# Nanobody variants against a Paenibacillus pini GRAM domain-containing protein

Target: MQMKTTGEILLTKPANLFRGMEAVGGKLKITGDRVIFNATRLNVQRDSLEIPMSDIQEVERRNTLRIVPNGITIKLRSGKEYRFVIKDRDQVIELIHNKIGK

Starting nanobody, numbered sequentially: DVQLVESGGGLVHPGGSLRLSCAASGRTSSLGSMGWFRQAPGKDREFVAAILLRSGNTYYADSVQGRFTISRDNDKNSVYLQMNSLKPEDTAVYYCAAVPYALDNSDDDFYNYWGRGTQVTVSS

Predicted structure:
């Protein structure tokens, strides 16, 4: 049996994760080797998401409707994209870039 | 570009009922979720209820579950909060809030549009 290792949490920020046309609120956490999103327990969708840093190709700013600030897109090497609205997105982008060598 | 106006607040005895209304105007076709928050004096603003305007899915704070009902009237660009079994703890200014996408989140920092609020007072 292989236990899932969660590295030290370096940053936690409130965030919305987009699931198509809907967004789910939760917390985005960054460790040395992962980006983790946990939906809050008050939400209908309680999914969690883990993205190894090694899977990430790029993270970019994206503003929705020019009036919803603090959006980011995390682009994976697989072609998969995850969109978030997140507090203090520049801190998150900088940290991810540092971990993926950008 | 979206205006929210609350109405229906007032003074009511414990155990009573009130119905709050929030009328949206302006670019309302872009709205995805609307909801209600409240703030009592000296306290942080807290989530009460929200509705996803397209699906009709609803969400409630634990403190109001079973007593409050959020609903919508798409023809009038309005949402409503039916408040039953009111308690003194429900005394607060109630704010309508909205966001231009469907949002399943109780965090007020993520709502873009806000009304000016309507006072609800529950007292003997």
């Amino acid at each position: 049996m292989q236990m899932k290792t969660t590295g030290e949490i370096l940053l936690t920020k409130p965030a919305n994760l987009f699931r198509g046309m809907e967004a789910v609120g939760g917390k985005l956490k960054i460790t040395g080797d992962r980006v983790i999103f946990n939906a809050t327990r008050l939400n209908v969708q309680r999914d969690s998401l883990e993205i190894p840093m090694s899977d990430i190709q790029e993270v970019e700013r994206r503003n929705t409707l020019r009036i919803v600030p603090n959006g980011i897109t995390i682009k994976l090497r697989s072609g998969k994209e995850y969109r978030f609205v997140i507090k203090d997105r520049d801190q998150v982008i900088e940290l991810i870039h540092n971990k993926i060598g950008k | 570009d979206v205006q929210l106006v609350e109405s229906g607040g007032g003074l009511v005895h414990p155990g009573g009922s009130l119905r709050l209304s929030c009328a949206a105007s302006g670019r309302t076709s872009s709205l995805g979720s609307m909801g209600w928050f409240r703030q009592a004096p000296g306290k942080d603003r807290e989530f009460v209820a929200a509705i996803l305007l397209r699906s009709g899915n609803t969400y409630y704070a634990d403190s109001v579950q079973g007593r409050f009902t959020i609903s919508r009237d798409n023809d009038k660009n309005s949402v409503y909060l039916q408040m039953n079994s009111l308690k003194p703890e429900d005394t607060a200014v109630y704010y309508c809030a909205a966001v231009p996408y469907a949002l399943d989140n109780s965090d007020d920092d993520f709502y873009n549009y806000w009304g000016r609020g309507t006072q609800v007072t529950v007292s003997s």

All structures and outcomes were computed, with each effect inferred by comparing predicted interfaces rather than measured.

## The middle of CDR3

All told, the N57S, Y101R, D104L variant was predicted to bind more weakly than the starting sequence, which was kept. No reliable pose emerged. Binder Tyr101 had hydrogen-bonded to target Asn16 and packed against Phe18, Ala23 and Val68, a mostly nonpolar patch that may suit arginine poorly.

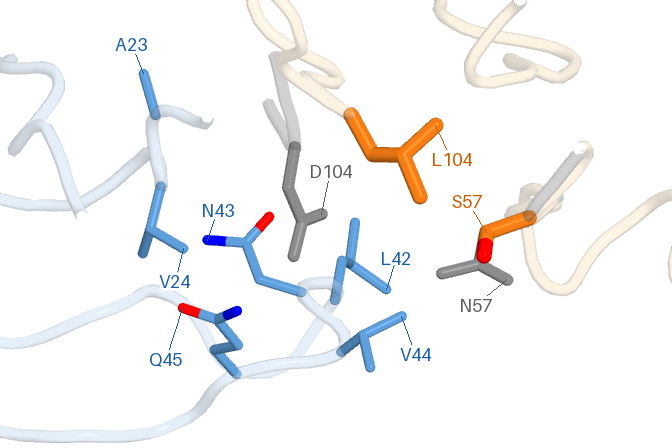
D104L and N57S overlaid on the earlier pose near target Ala23 and Leu42, with old side chains gray, new ones orange and target residues blue. Dashes in these pictures mark polar contacts in a single prediction; only those that persist from model to model count as bonds in the text.

A102G with D104V was computed against the parent sequence; the outcome was positive for binding, and both were carried forward. In CDR3, Gly102 gave up contact with target Glu22 but kept its backbone hydrogen bond to Ala23. Val104 preserved backbone bonding to target Ala23 and Gly25 and added packing on Leu42 and Asn43, while binder Phe47 also reached Leu42. Valine favors extended backbones and offers a greasy surface, which may explain the gain.

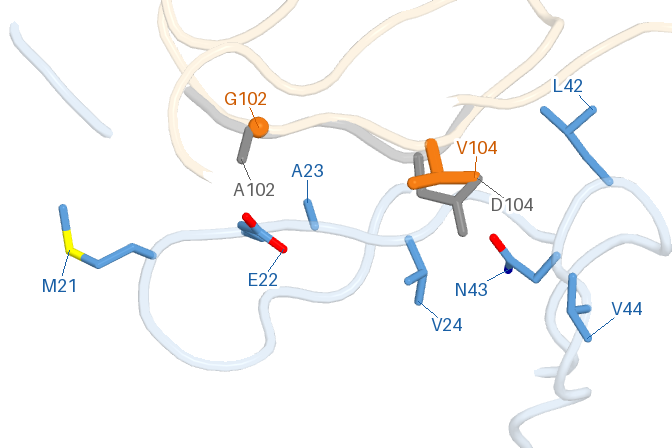
D104V and A102G beside target Glu22, Ala23, Leu42 and Asn43.

R27Q, S30Q, N105H and Y113M together were flagged as probably far looser than the parent sequence, with no dependable pose, and were dropped. The CDR1 positions had made no steady contact, and binder Tyr113 only grazed target Ile67. Suspicion therefore fell on replacing binder Asn105, which had hydrogen-bonded to target Asn16 and rested on Gly25.

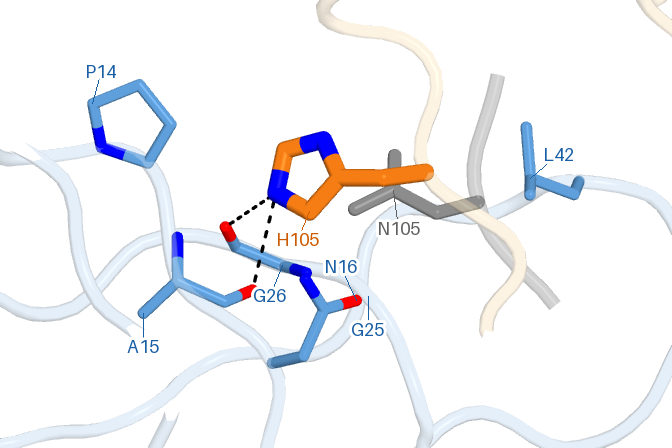
N105H near target Asn16 and Gly25.

Next came Y101E, V104L and D107P. The set badly hurt predicted binding, left the pose uncertain and was discarded. Glutamate offered a charge where binder Tyr101 had covered nonpolar target surface, leucine lacked Val104's branching next to the backbone, and proline may have constrained the loop.

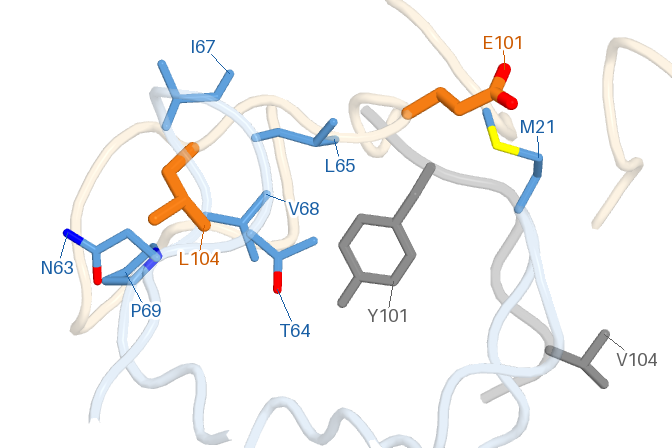
V104L and Y101E overlaid on the earlier pose, with target Met21, Ile67 and Val68.

## CDR2 and the patch around target Asn16

The N57R, S106D, F110M variant was expected to gain affinity and became the parent sequence. Binder Met110 covered target Pro14, Ala15, Asn16 and Val85 as phenylalanine had, though no longer Lys87. Binder Asp106 settled against target Leu42, and Asp107 gained packing on Pro14 and a salt bridge to Lys27. Flexible methionine may have let the loop seat better. Arg57 in CDR2 made no steady contact.

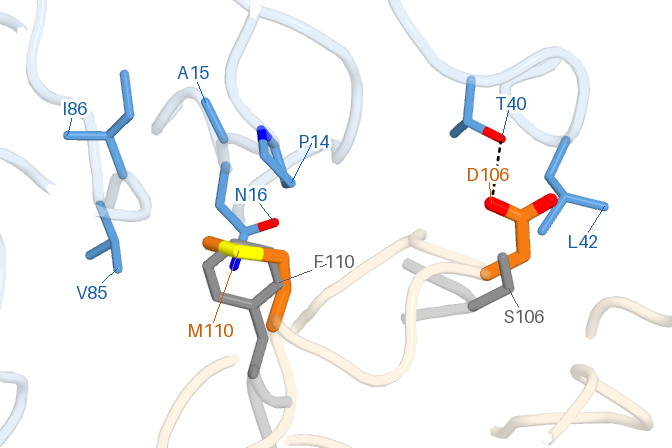
F110M and S106D with target Pro14, Asn16, Leu42 and Val85.

Under Y59S, P100V, G102L and N105D, predicted binding was much worse, so the parent sequence stayed. The model could not place this variant reliably. Binder Tyr59 had lain against target Leu42, Pro100 against Ile67 and Val68, and Asn105 had bonded to Asn16, so several supports changed at once.

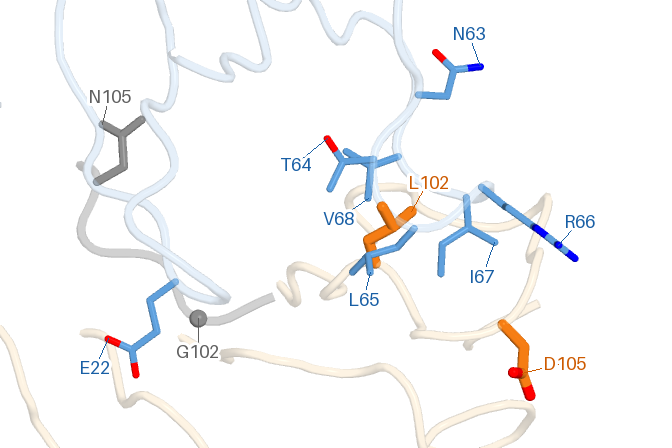
N105D and G102L overlaid on the earlier pose, with target Glu22, Ile67 and Val68.

All told, the Y101W, V104N variant was modelled to bind far more weakly, had no trustworthy pose and was set aside. Tryptophan is aromatic but bulkier than tyrosine and lacks its hydroxyl, so it may not have fitted between target Asn16 and Phe18. Asparagine also made the binder surface facing target Leu42 polar.

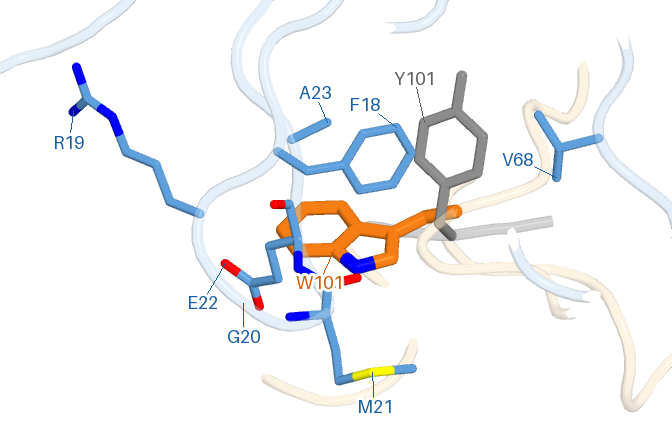
Y101W overlaid on the earlier pose near target Phe18, Ala23 and Val68.

G102Q, N105S and M110A were computed against the parent sequence; the outcome was strongly negative for binding, and none was kept. Binder Gln102 held the backbone bond to target Ala23 and reached Glu22. However, Ser105 lost the hydrogen bond to target Asn16, and Ala110 merely brushed that residue, leaving Pro14, Ala15 and Val85. Both seemed too short for their sites. Binder Asp107 and Asp109 also lost packing on target Pro14 and Lys87, respectively.

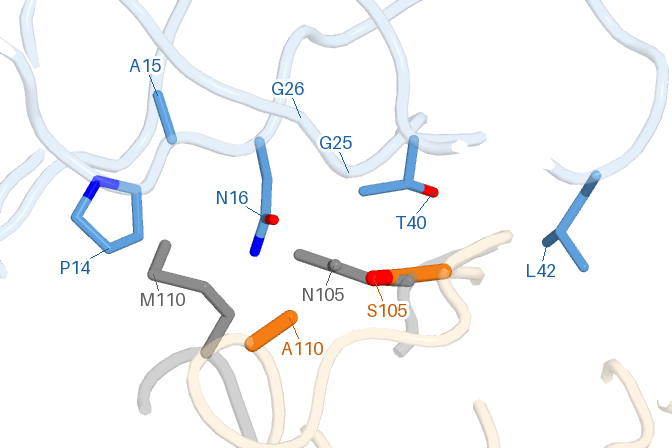
N105S and M110A near target Pro14, Asn16 and Gly25.

## Around target Phe18 and Val68

The flag on S30N, P100G and G102P read probably much looser than the parent sequence, which stood. Binder Asn30 gained packing on target Ile67, and Pro102 kept the backbone bond to Ala23. But Gly100 lost target Val68 and scarcely reached Ile67, while the salt bridges from binder Asp107 and Asp109 to target Lys27 and Lys87 disappeared. Moving proline's rigidity along the loop may have shifted its far end.

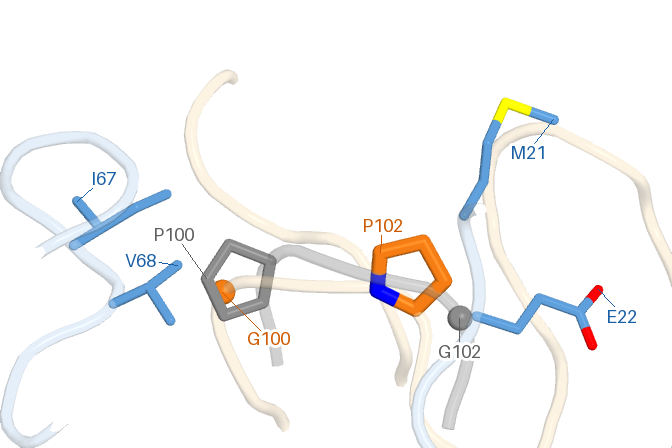
G102P and P100G with target Glu22, Ile67 and Val68.

Then came Y101S with N105S. The pair sharply hurt predicted binding, gave no credible pose and was dropped. Both original binder residues had hydrogen-bonded to target Asn16. Serine can form such bonds but probably lacked the reach, and could not replace a ring against target Phe18.

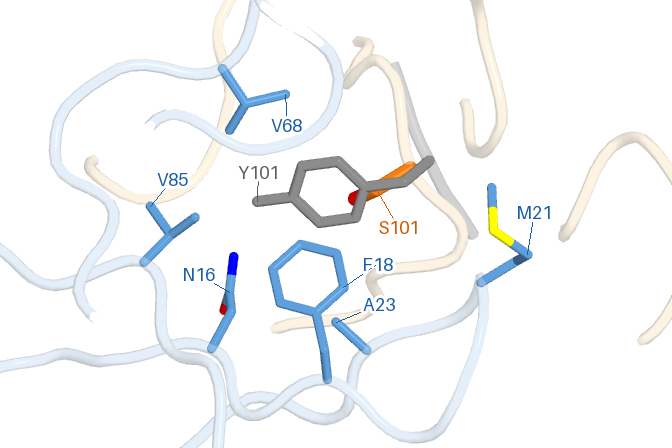
Y101S overlaid on the earlier pose near target Asn16, Phe18 and Val68.

The R57F, Y101L, M110Q variant was expected to lose much affinity and was not kept. Its pose was unresolved. Leucine left binder position 101 nonpolar but unable to bond to target Asn16 through its side chain, while glutamine brought a polar amide where Met110 had met target Pro14 and Val85.

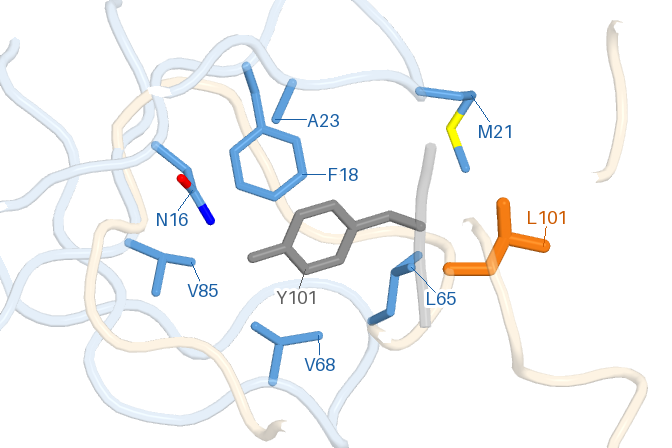
Y101L overlaid on the earlier pose near target Asn16, Phe18 and Ala23.

## The end of CDR3

Under D108S, D109S, Y111W and N112L, predicted binding was better, and all four joined the parent sequence. Binder Leu112 packed on target Pro69, which asparagine had only skimmed, and this nonpolar pairing plausibly helped. Ser109 gave up the salt bridge to target Lys87, and binder Asp107 lost its packing on Pro14, so neither seemed essential. Binder Ser108 and Trp111 made no steady contact, leaving any contribution from them unexplained.

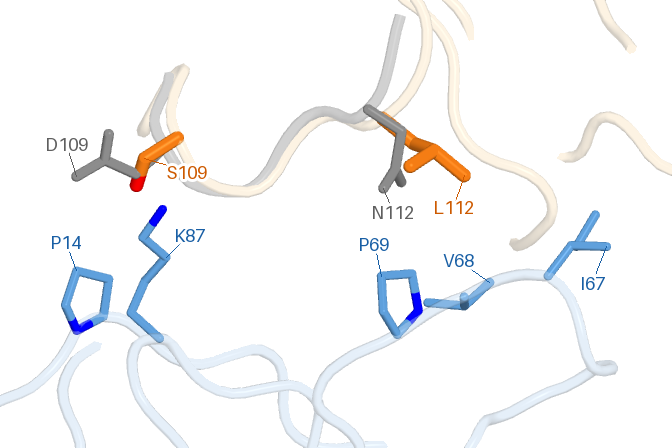
D109S and N112L near target Pro14, Pro69 and Lys87.

All told, the V104L, M110D variant was predicted to bind far more weakly and was discarded. As in the earlier variants with binder Leu104, no reliable pose formed. Aspartate also set a charge where Met110 had covered target Pro14 and Val85, which would probably be costly to bury.

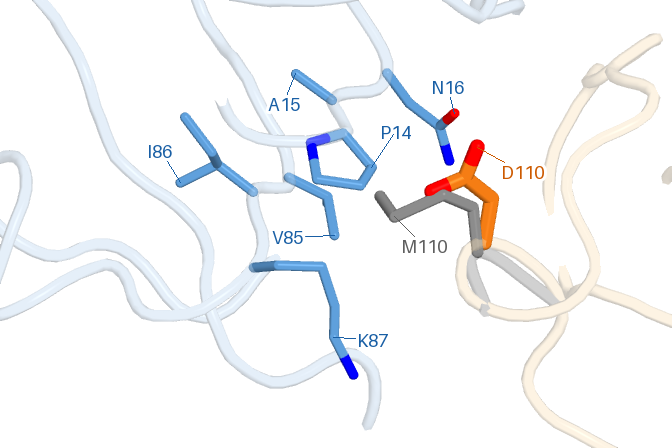
M110D overlaid on the earlier pose near target Pro14, Val85 and Lys87.

## Target Ala23, Gly25 and their neighbors

Y59H with V104P was computed against the parent sequence; the outcome was heavily negative for binding, and neither was retained. Binder His59 traded packing on target Leu42 for a hydrogen bond to its backbone. Pro104 lost the backbone bonds to target Ala23 and Gly25 and made only glancing contact. Proline has no amide hydrogen to donate, which likely disrupted the pairing.

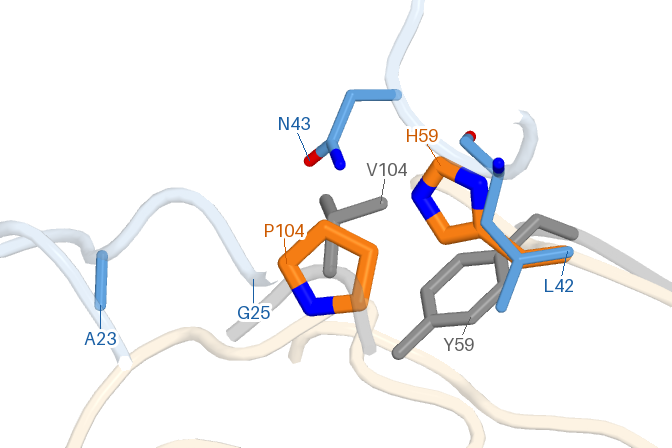
V104P and Y59H with target Ala23, Gly25 and Leu42.

Flagged next were R27K, R57K and L103N: probably much looser than the parent sequence, and dropped. The binder's lysines lost only faint contacts. Asn103 hydrogen-bonded to target Asn16 but gave up leucine's packing on Asn16 and Ala23, and neighboring Val104 lost its backbone bond to Ala23. New polar contacts, including binder Asn105 to the target Ala15 backbone, apparently did not compensate.

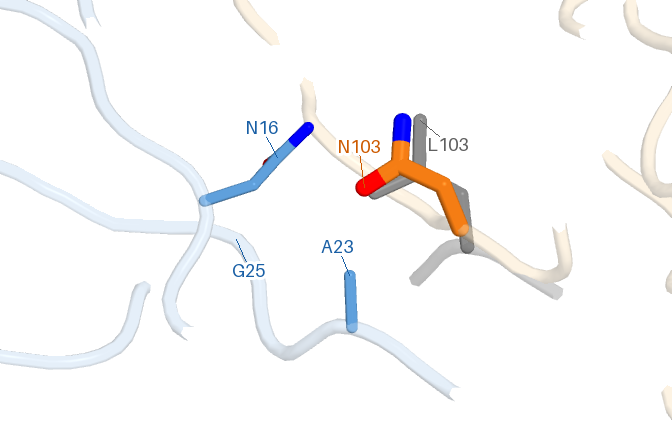
L103N beside target Asn16, Ala23 and Gly25.

Consider N105M with M110N. This pair greatly hurt predicted binding, yielded no convincing pose and was not adopted. It put a nonpolar binder side chain where an amide had bonded to target Asn16, and an amide against nonpolar target Pro14 and Val85, plausibly mismatching both sites.

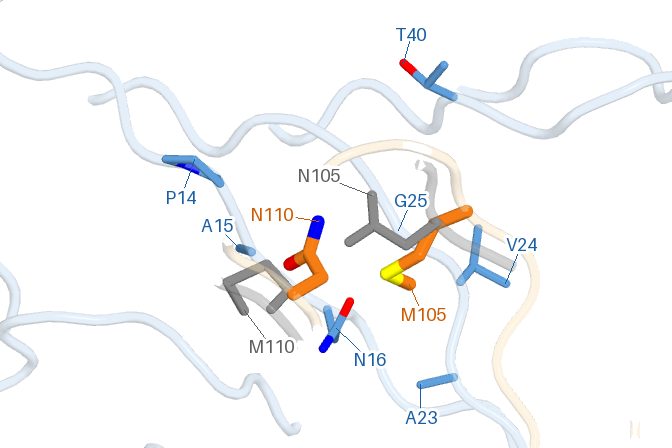
M110N and N105M near target Pro14, Asn16 and Gly25.

## The whole interface

The best design carried N57R, A102G, D104V, S106D, D108S, D109S, F110M, Y111W and N112L. Its interface was modelled confidently, and its predicted binding was far better than the starting nanobody's.

Final sequence: DVQLVESGGGLVHPGGSLRLSCAASGRTSSLGSMGWFRQAPGKDREFVAAILLRSGRTYYADSVQGRFTISRDNDKNSVYLQMNSLKPEDTAVYYCAAVPYGLVNDDSSMWLYWGRGTQVTVSS

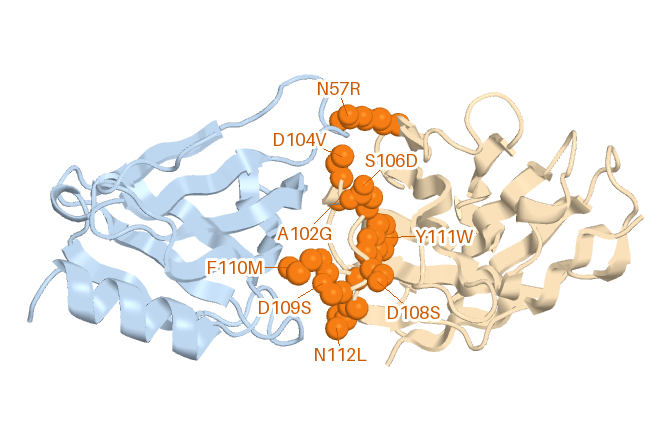
The final complex, with the target pale blue, the binder pale orange and side chains that differ from the start as orange spheres.

Because edits always came in groups, each positional preference remained an inference. The predictions favored a CDR3 whose backbone paired with target Ala23 and Gly25, using a small residue at binder 102 and valine at 104. Binder Tyr101 and Asn105 hydrogen-bonded to target Asn16, with the tyrosine ring also covering Phe18 and Val68, and every variant replacing either fared worse.

Around this core, the predictions favored nonpolar packing: binder Pro100 on target Ile67 and Val68, Leu103 on Ala23, Met110 on Pro14 and Val85, Leu112 on Pro69, and Tyr59 and Val104 on Leu42, which Asp106 also touched. They disfavored variants with leucine, asparagine or proline at binder 104, glycine or valine at 100, asparagine at 103, or a tiny, polar or charged side chain at 110. The salt bridge to target Lys87 appeared dispensable.